Biochemist: The target is an actinomycete protein with a histone acetyltransferase Rv0428c-like SH3 domain, and the binder is a nanobody, numbered sequentially.

Target: MNQALARLAGLPLGTRVVVRYRIPGGSTDALGELAARDALSCTVATRTGEVVVALADVQLAKEVPPPPPRRDRRII

Starting nanobody: QVQLVESGGGLVQPRGSLRLSCAASGFTIKTAFVSWYRQAPGKEREMVSTIIVLPGIGNYSDSVKGRFTISRDNAKNTVYLHMNSLKPEDTAVYYCNAELGRRNPWGQGTQVTVSS

Co-folded model of the target and the binder:
Amino acid sequence: MNQALARLAGLPLGTRVVVRYRIPGGSTDALGELAARDALSCTVATRTGEVVVALADVQLAKEVPPPPPRRDRRII
Amino acid sequence: QVQLVESGGGLVQPRGSLRLSCAASGFTIKTAFVSWYRQAPGKEREMVSTIIVLPGIGNYSDSVKGRFTISRDNAKNTVYLHMNSLKPEDTAVYYCNAELGRRNPWGQGTQVTVSS
């Protein structure tokens, strides 16, 4: 918890992140842009929509690289 | 409506100290994710410190670590940046920023000048 929250606190909005968080029955990941946050929550903008994560539920957070570009389209 | 006002900047000698204040109005400062930034002439704005919400949580840039301390006074609705061992390289306009969900107010900035 402390390391994950400290890592999030150091990342500016707009950074691509993965955030693992508690849900009923287990854990799941939110992968995308860190779009918003306040003292108690952060919002990750994923491919399928925005996910609001309570900071108390965060188990892991880190910056991730952007997805690789699609080079195959230029060759084909 | 929601506002942040910085104060406490000024001219200081090297190795001196200053305390900057960031007073919030229109919202409760403890509900926001608060950071201090600075911008020197000709440079991009850079993060200096974020508020420590829990023990062991918070960040300082490498350039200020060990010299600057961030704190919050909930009764005064204010966040402080305690700056010690100041260097000419610390000369900049200092801004506080609050992330309050979808709102992201900035203060107007306060000038800190460390003589060379």

Where do they meet?

Structural biologist: At the target's N-terminal helix and a strand and loop around its Arg37 and Ala39. All structures and outcomes here are computed predictions, not binding measurements.

Biochemist: Changes are always in the nanobody. What about glycine in place of Thr31, whose backbone hydrogen-bonds to target Ala39, and serine in place of Leu54, which lacks a steady contact?

Structural biologist: The modelled interaction gets stronger, making this the running best. The backbone bond survives, Ser54 grazes Ala39, and binder Thr50 gains a hydrogen bond to target Ala9's backbone. Either change might help the loops settle.

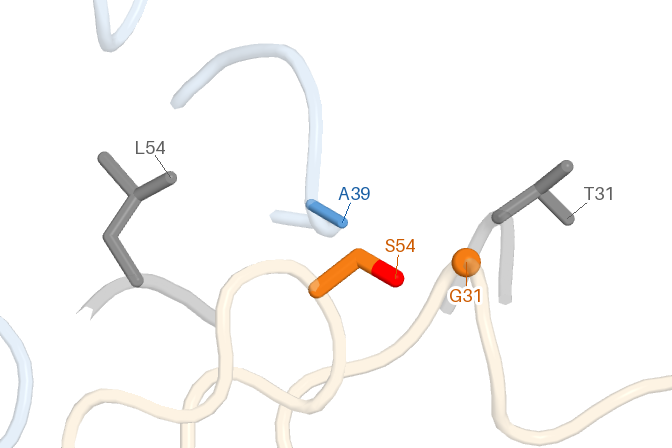
Gly31 and Ser54 near target Ala39, with old side chains gray, new ones orange and target residues blue. Dashes in these pictures mark polar contacts in a single prediction; the text follows the consensus of the predictions, so the two can differ.

Biochemist: And tryptophan in place of Phe33, which lies against target Leu8, Arg37, Asp38 and Leu55, with arginine in place of Ser54, beside target Ala39?

Structural biologist: That is predicted to weaken binding greatly. No reliable pose emerges to show why.

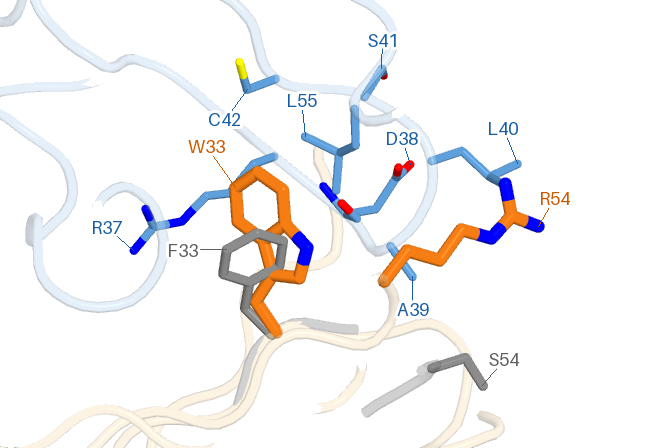
Trp33 and Arg54 overlaid on the earlier pose, near target Asp38 and Ala39.

Biochemist: Leucine in place of that same Phe33, and serine in place of Thr50, which bonds to target Ala9?

Structural biologist: Predicted binding diminishes sharply, leaving the placement uncertain. Both side chains shrink, so lost packing may contribute.

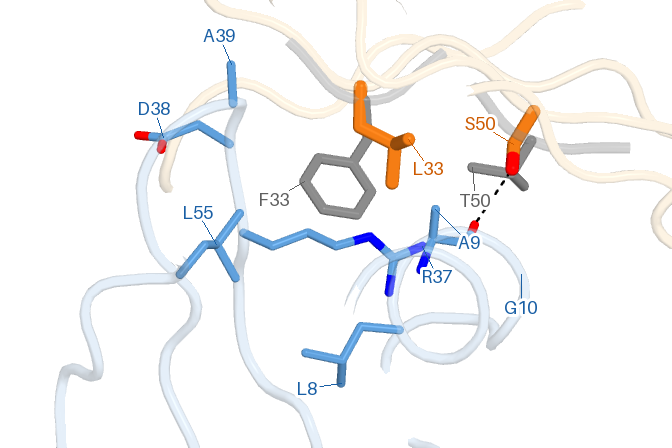
Leu33 and Ser50 with target Leu8, Ala9 and Arg37.

Biochemist: Tyrosine in place of Gly31 and leucine in place of Thr50, the partners of target Ala39 and Ala9?

Structural biologist: The modelled complex is greatly destabilized, with no dependable pose. Leucine lacks threonine's hydroxyl, which could matter.

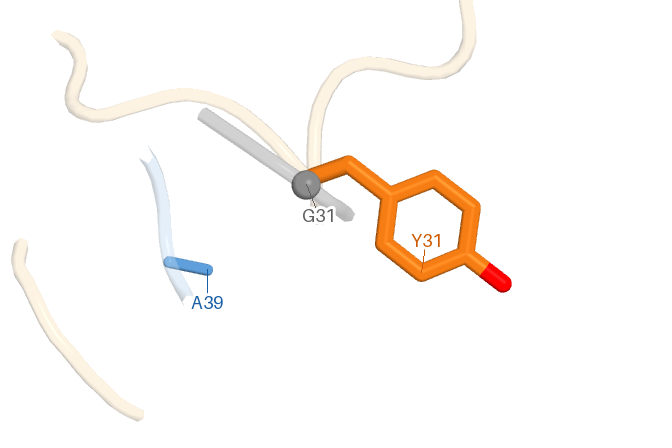
Tyr31 overlaid on the earlier pose, near target Ala39.

Biochemist: Tryptophan in place of Phe33 again, now with isoleucine in place of Leu100, which grazes target Arg37 and Asp38?

Structural biologist: The modelled interaction gets much weaker. There are no trustworthy contacts to explain it.

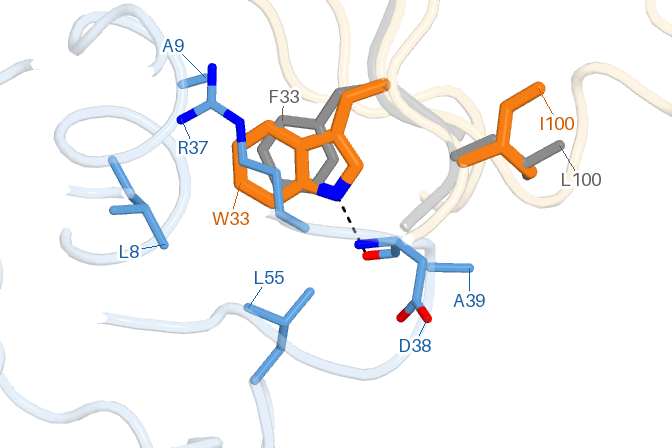
Trp33 and Ile100 with target Arg37 and Asp38.

Biochemist: Tryptophan in place of Ser54, beside target Ala39, and glutamate in place of Gly101, whose backbone bonds to target Arg37's?

Structural biologist: This is predicted to diminish binding greatly, and no clear pose forms. Perhaps the backbone pairing leaves little room for a side chain.

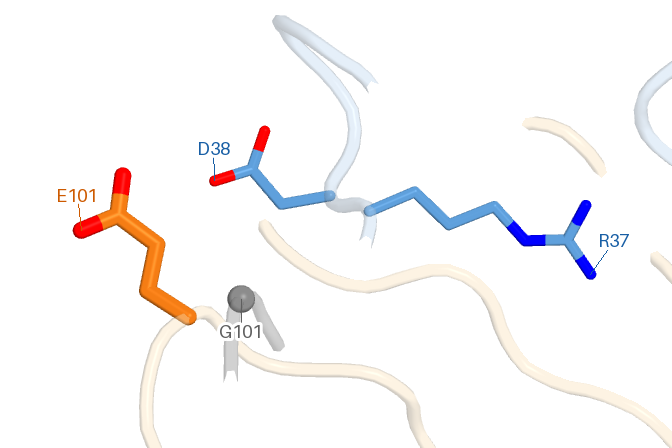
Glu101 overlaid on the earlier pose, near target Arg37 and Asp38.

Biochemist: Aspartate in place of Phe33 and histidine in place of Leu100, both neighbors of target Asp38?

Structural biologist: Predicted binding weakens severely, without a settled pose. A carboxylate probably suits neither the target's leucines nor its acidic Asp38.

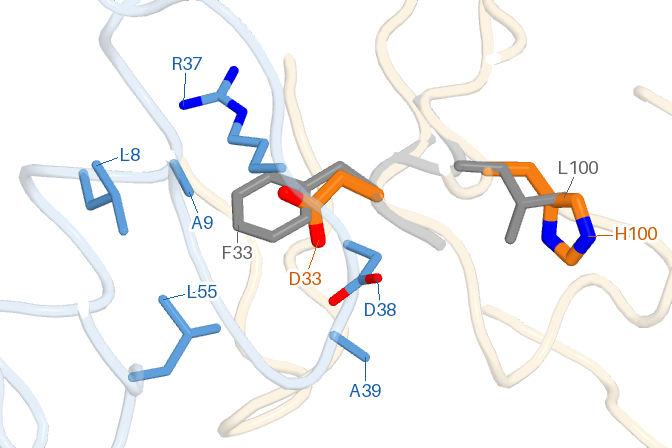
Asp33 and His100 overlaid on the earlier pose, near target Leu8 and Asp38.

Biochemist: Threonine in place of Gly58, which skims target Ala6, and tyrosine in place of Arg102, which touches target Ala36 and forms a salt bridge with Glu50?

Structural biologist: Together they are predicted to boost binding greatly, and both join the running best. Thr58 still only skims Ala6, while Tyr102 covers target Ala35 and Ala36 and hydrogen-bonds to Glu50. A ring plausibly suits those small nonpolar residues, though neither change is isolated.

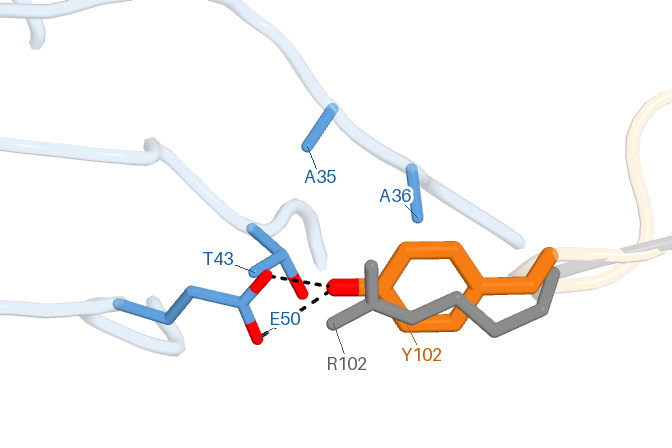
Tyr102 with target Ala35, Ala36 and Glu50.

Biochemist: Leucine in place of Ala32, lightly touching target Ala39, and tyrosine in place of Leu100, beside target Arg37 and Asp38?

Structural biologist: The modelled interaction becomes far weaker, with no convincing placement. The extra bulk may crowd the binder's loops.

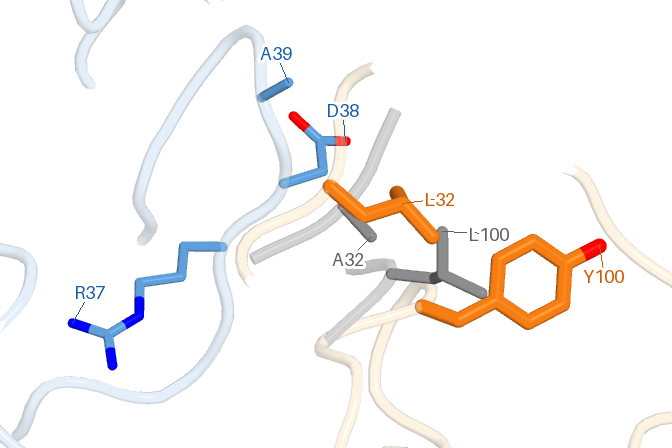
Leu32 and Tyr100 overlaid on the earlier pose, near target Arg37 and Ala39.

Biochemist: Tryptophan in place of Phe33, now against target Ala9, Arg37, Asp38 and Leu55, and leucine in place of Pro55, which has no lasting contact?

Structural biologist: This variant is predicted to strengthen binding and becomes the running best. Trp33 keeps those neighbors, reaches target Leu8 and hydrogen-bonds to Asp38's backbone, while binder Leu55 brushes target Leu5 and Leu55. Some packing elsewhere is lost. The indole NH offers a donor that phenylalanine lacks, but given the earlier tryptophan variants, any benefit seems to depend on context.

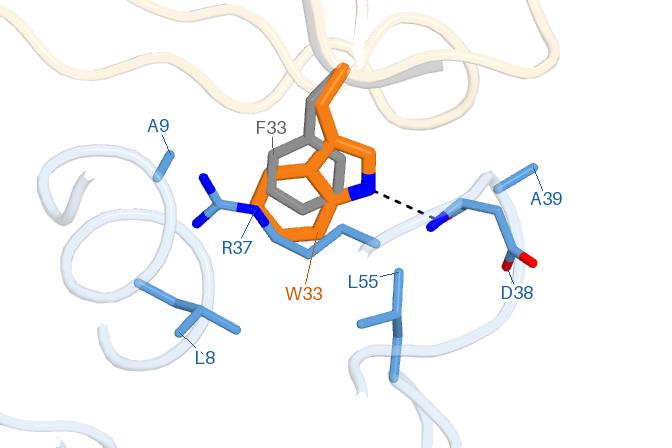
Trp33 with target Leu8, Asp38 and Leu55.

Biochemist: Phenylalanine in place of Asn59, which bonds to target Ala6's backbone and touches Ala9 and Gly10, plus glutamate in place of Gly101, paired with target Arg37?

Structural biologist: They are predicted to destabilize the complex greatly. The nanobody shifts, putting Phe59 against target Leu31, Val64 and Pro65, and Glu101 in a salt bridge with target Arg20. Disturbing the original hydrogen bonds may be responsible.

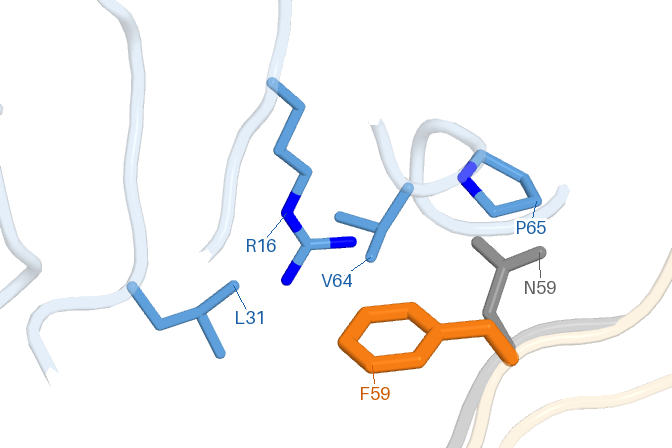
Phe59 near target Leu31 and Val64, with the old binder overlaid.

Biochemist: Valine in place of Thr58 and arginine in place of Asn59, both by target Ala6?

Structural biologist: Modelled binding weakens drastically, and the pose is unresolved. Arginine may be too long to sit against the helix.

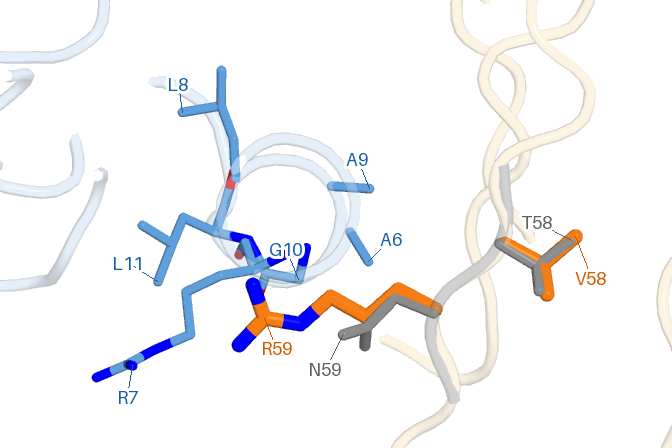
Val58 and Arg59 overlaid on the earlier pose, near target Ala6 and Arg7.

Biochemist: Valine in place of Ser54, beside target Ala39, and serine in place of that same Asn59?

Structural biologist: Predicted binding is about unchanged, so the running best stays. Val54 rests on Ala39, while Ser59 touches target Ala9 but loses the hydrogen bond. Gain and loss may cancel.

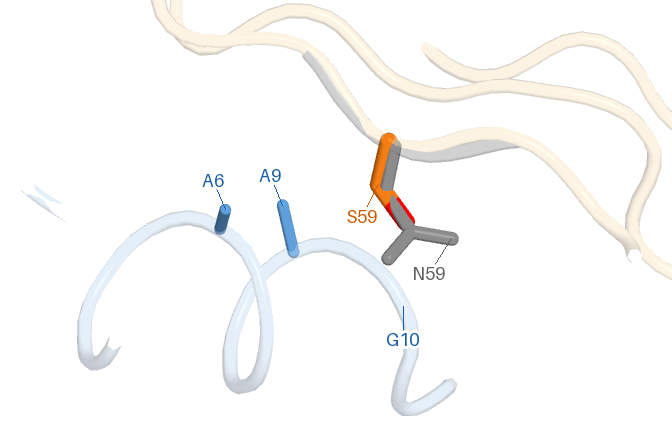
Ser59 with target Ala6, Ala9 and Gly10.

Biochemist: Asparagine in place of Gly31 and leucine in place of Ser54, both at target Ala39?

Structural biologist: The modelled interaction holds level, and neither change is kept. Leu54 leans on Ala39, and Asn31 retains the backbone bond, which apparently doesn't require glycine.

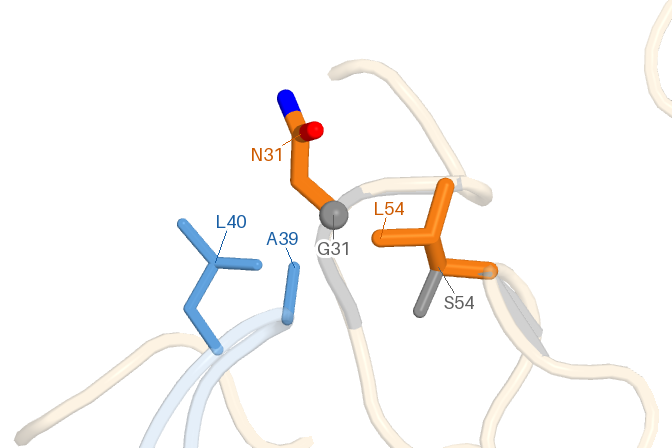
Asn31 and Leu54 with target Ala39 and Leu40.

Biochemist: Proline in place of Gly31, bonded to target Ala39, and phenylalanine in place of binder Leu55, near target Leu5 and Leu55?

Structural biologist: Binding is predicted to diminish sharply. In a different pose, Pro31's backbone bonds to target Arg20, and Phe55 meets target Asp29 and Leu31. Proline's rigid backbone, lacking an NH, may disfavor the original pairing.

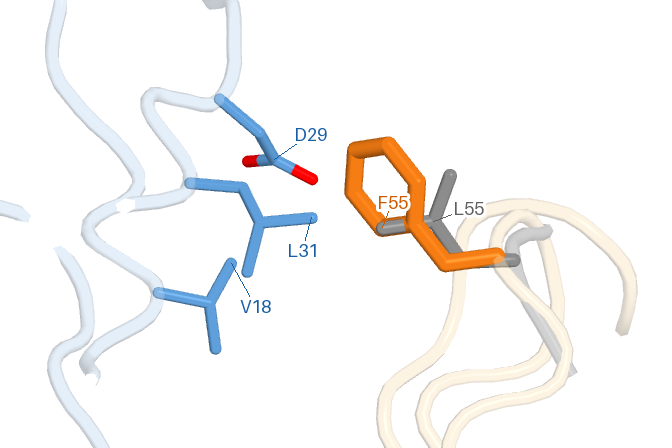
Phe55 near target Asp29 and Leu31, with the old binder overlaid.

Biochemist: Tyrosine in place of Lys30, which grazes target Ala39, and leucine in place of Thr50, bonded to target Ala9?

Structural biologist: The predicted complex is strongly destabilized and rearranges. Tyr30 finds no steady partner, and Leu50 merely brushes a patch around target Val18. Both Leu50 variants fare badly, suggesting that threonine's size and hydroxyl matter.

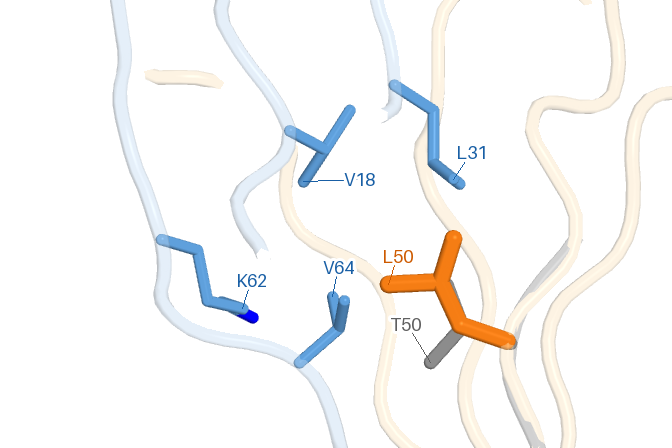
Leu50 near target Val18 and Val64, with the old binder overlaid.

Biochemist: Leucine in place of Gly31, at target Ala39, and histidine in place of Ile57, which lies on target Asn2, Leu5 and Ala6?

Structural biologist: The modelled interaction gets much weaker, with no reliable arrangement. Polar histidine may fit that largely nonpolar helix face poorly.

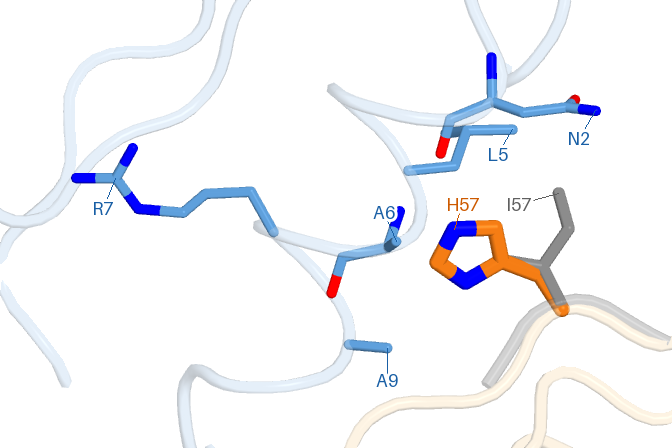
His57 overlaid on the earlier pose, near target Asn2, Leu5 and Ala6.

Biochemist: Glycine in place of Ile52, which contacts target Leu5 and Ala9, and phenylalanine in place of Leu100, beside target Arg37 and Asp38?

Structural biologist: That is predicted to weaken binding greatly. Gly52 loses the helix and Phe100 only grazes Arg37. Despite new contacts with the target's loop, binder Trp33 and Ile57 lose helix contacts too, so Ile52 probably supports its neighbors.

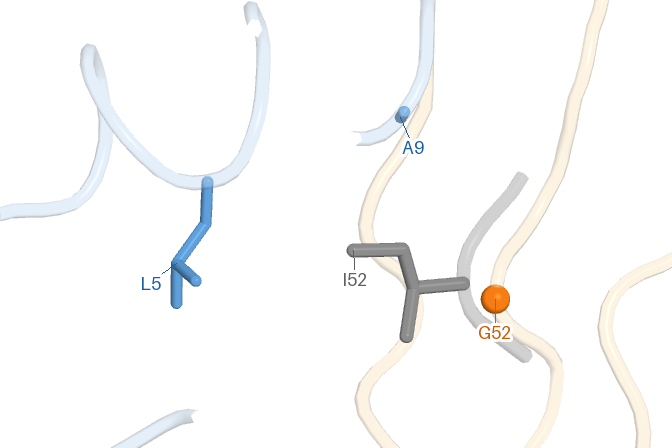
Gly52 with target Leu5 and Ala9.

Biochemist: Isoleucine in place of Lys30, near target Ala39, and isoleucine in place of Leu100, near target Arg37 and Asp38?

Structural biologist: Predicted binding hardly moves, and the running best stands. Both residues remain peripheral, which may explain it, although binder Tyr102 and Asn104 gain some packing.

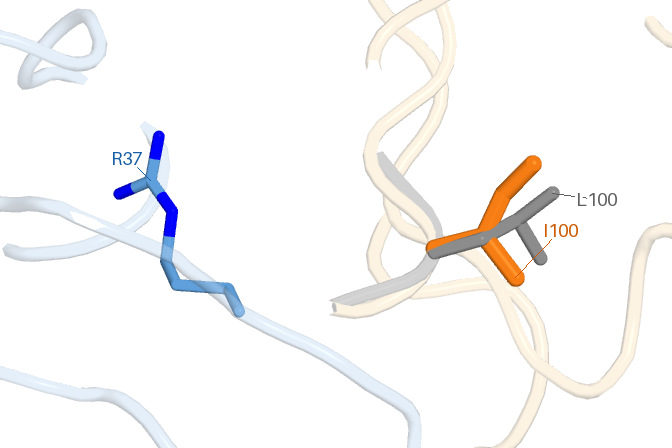
Ile100 with target Arg37.

Biochemist: Which design is best overall?

Structural biologist: The one carrying Gly31, Trp33, Ser54, Leu55, Thr58 and Tyr102. Its interface is confidently modelled, and its predicted binding is far stronger than the starting nanobody's.

Final nanobody: QVQLVESGGGLVQPRGSLRLSCAASGFTIKGAWVSWYRQAPGKEREMVSTIIVSLGITNYSDSVKGRFTISRDNAKNTVYLHMNSLKPEDTAVYYCNAELGYRNPWGQGTQVTVSS

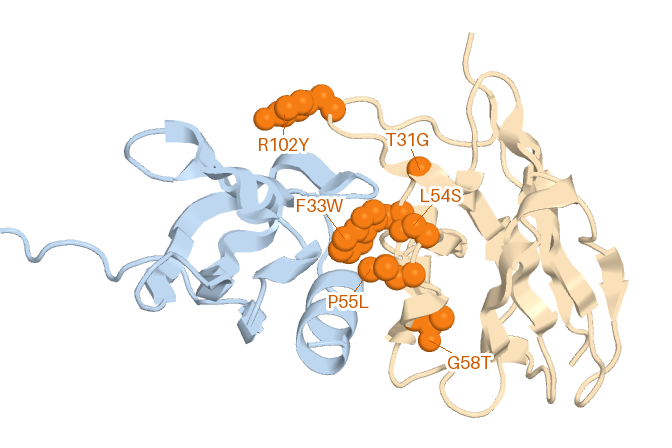
The final complex, target pale blue and binder pale orange, with changed side chains as orange spheres.

Biochemist: So what does this target want?

Structural biologist: The changes come in pairs, so individual roles are inferred. The predictions favor an aromatic residue at binder position 33, between the target's helix and strand. Along the helix, they favor nonpolar binder Ile52 and Ile57, with compact polar Thr50 and Asn59 reaching its backbone. Along the strand and loop, they favor backbone pairing through binder Gly101 and a small residue at 31, a salt bridge from binder Glu99 to target Arg37, and binder Tyr102 spanning target Ala36 and Glu50.

They disfavor binder variants with leucine or aspartate at 33, leucine or serine at 50, glycine at 52, histidine at 57, large residues at 59, glutamate at 101, or proline or bulk at 31.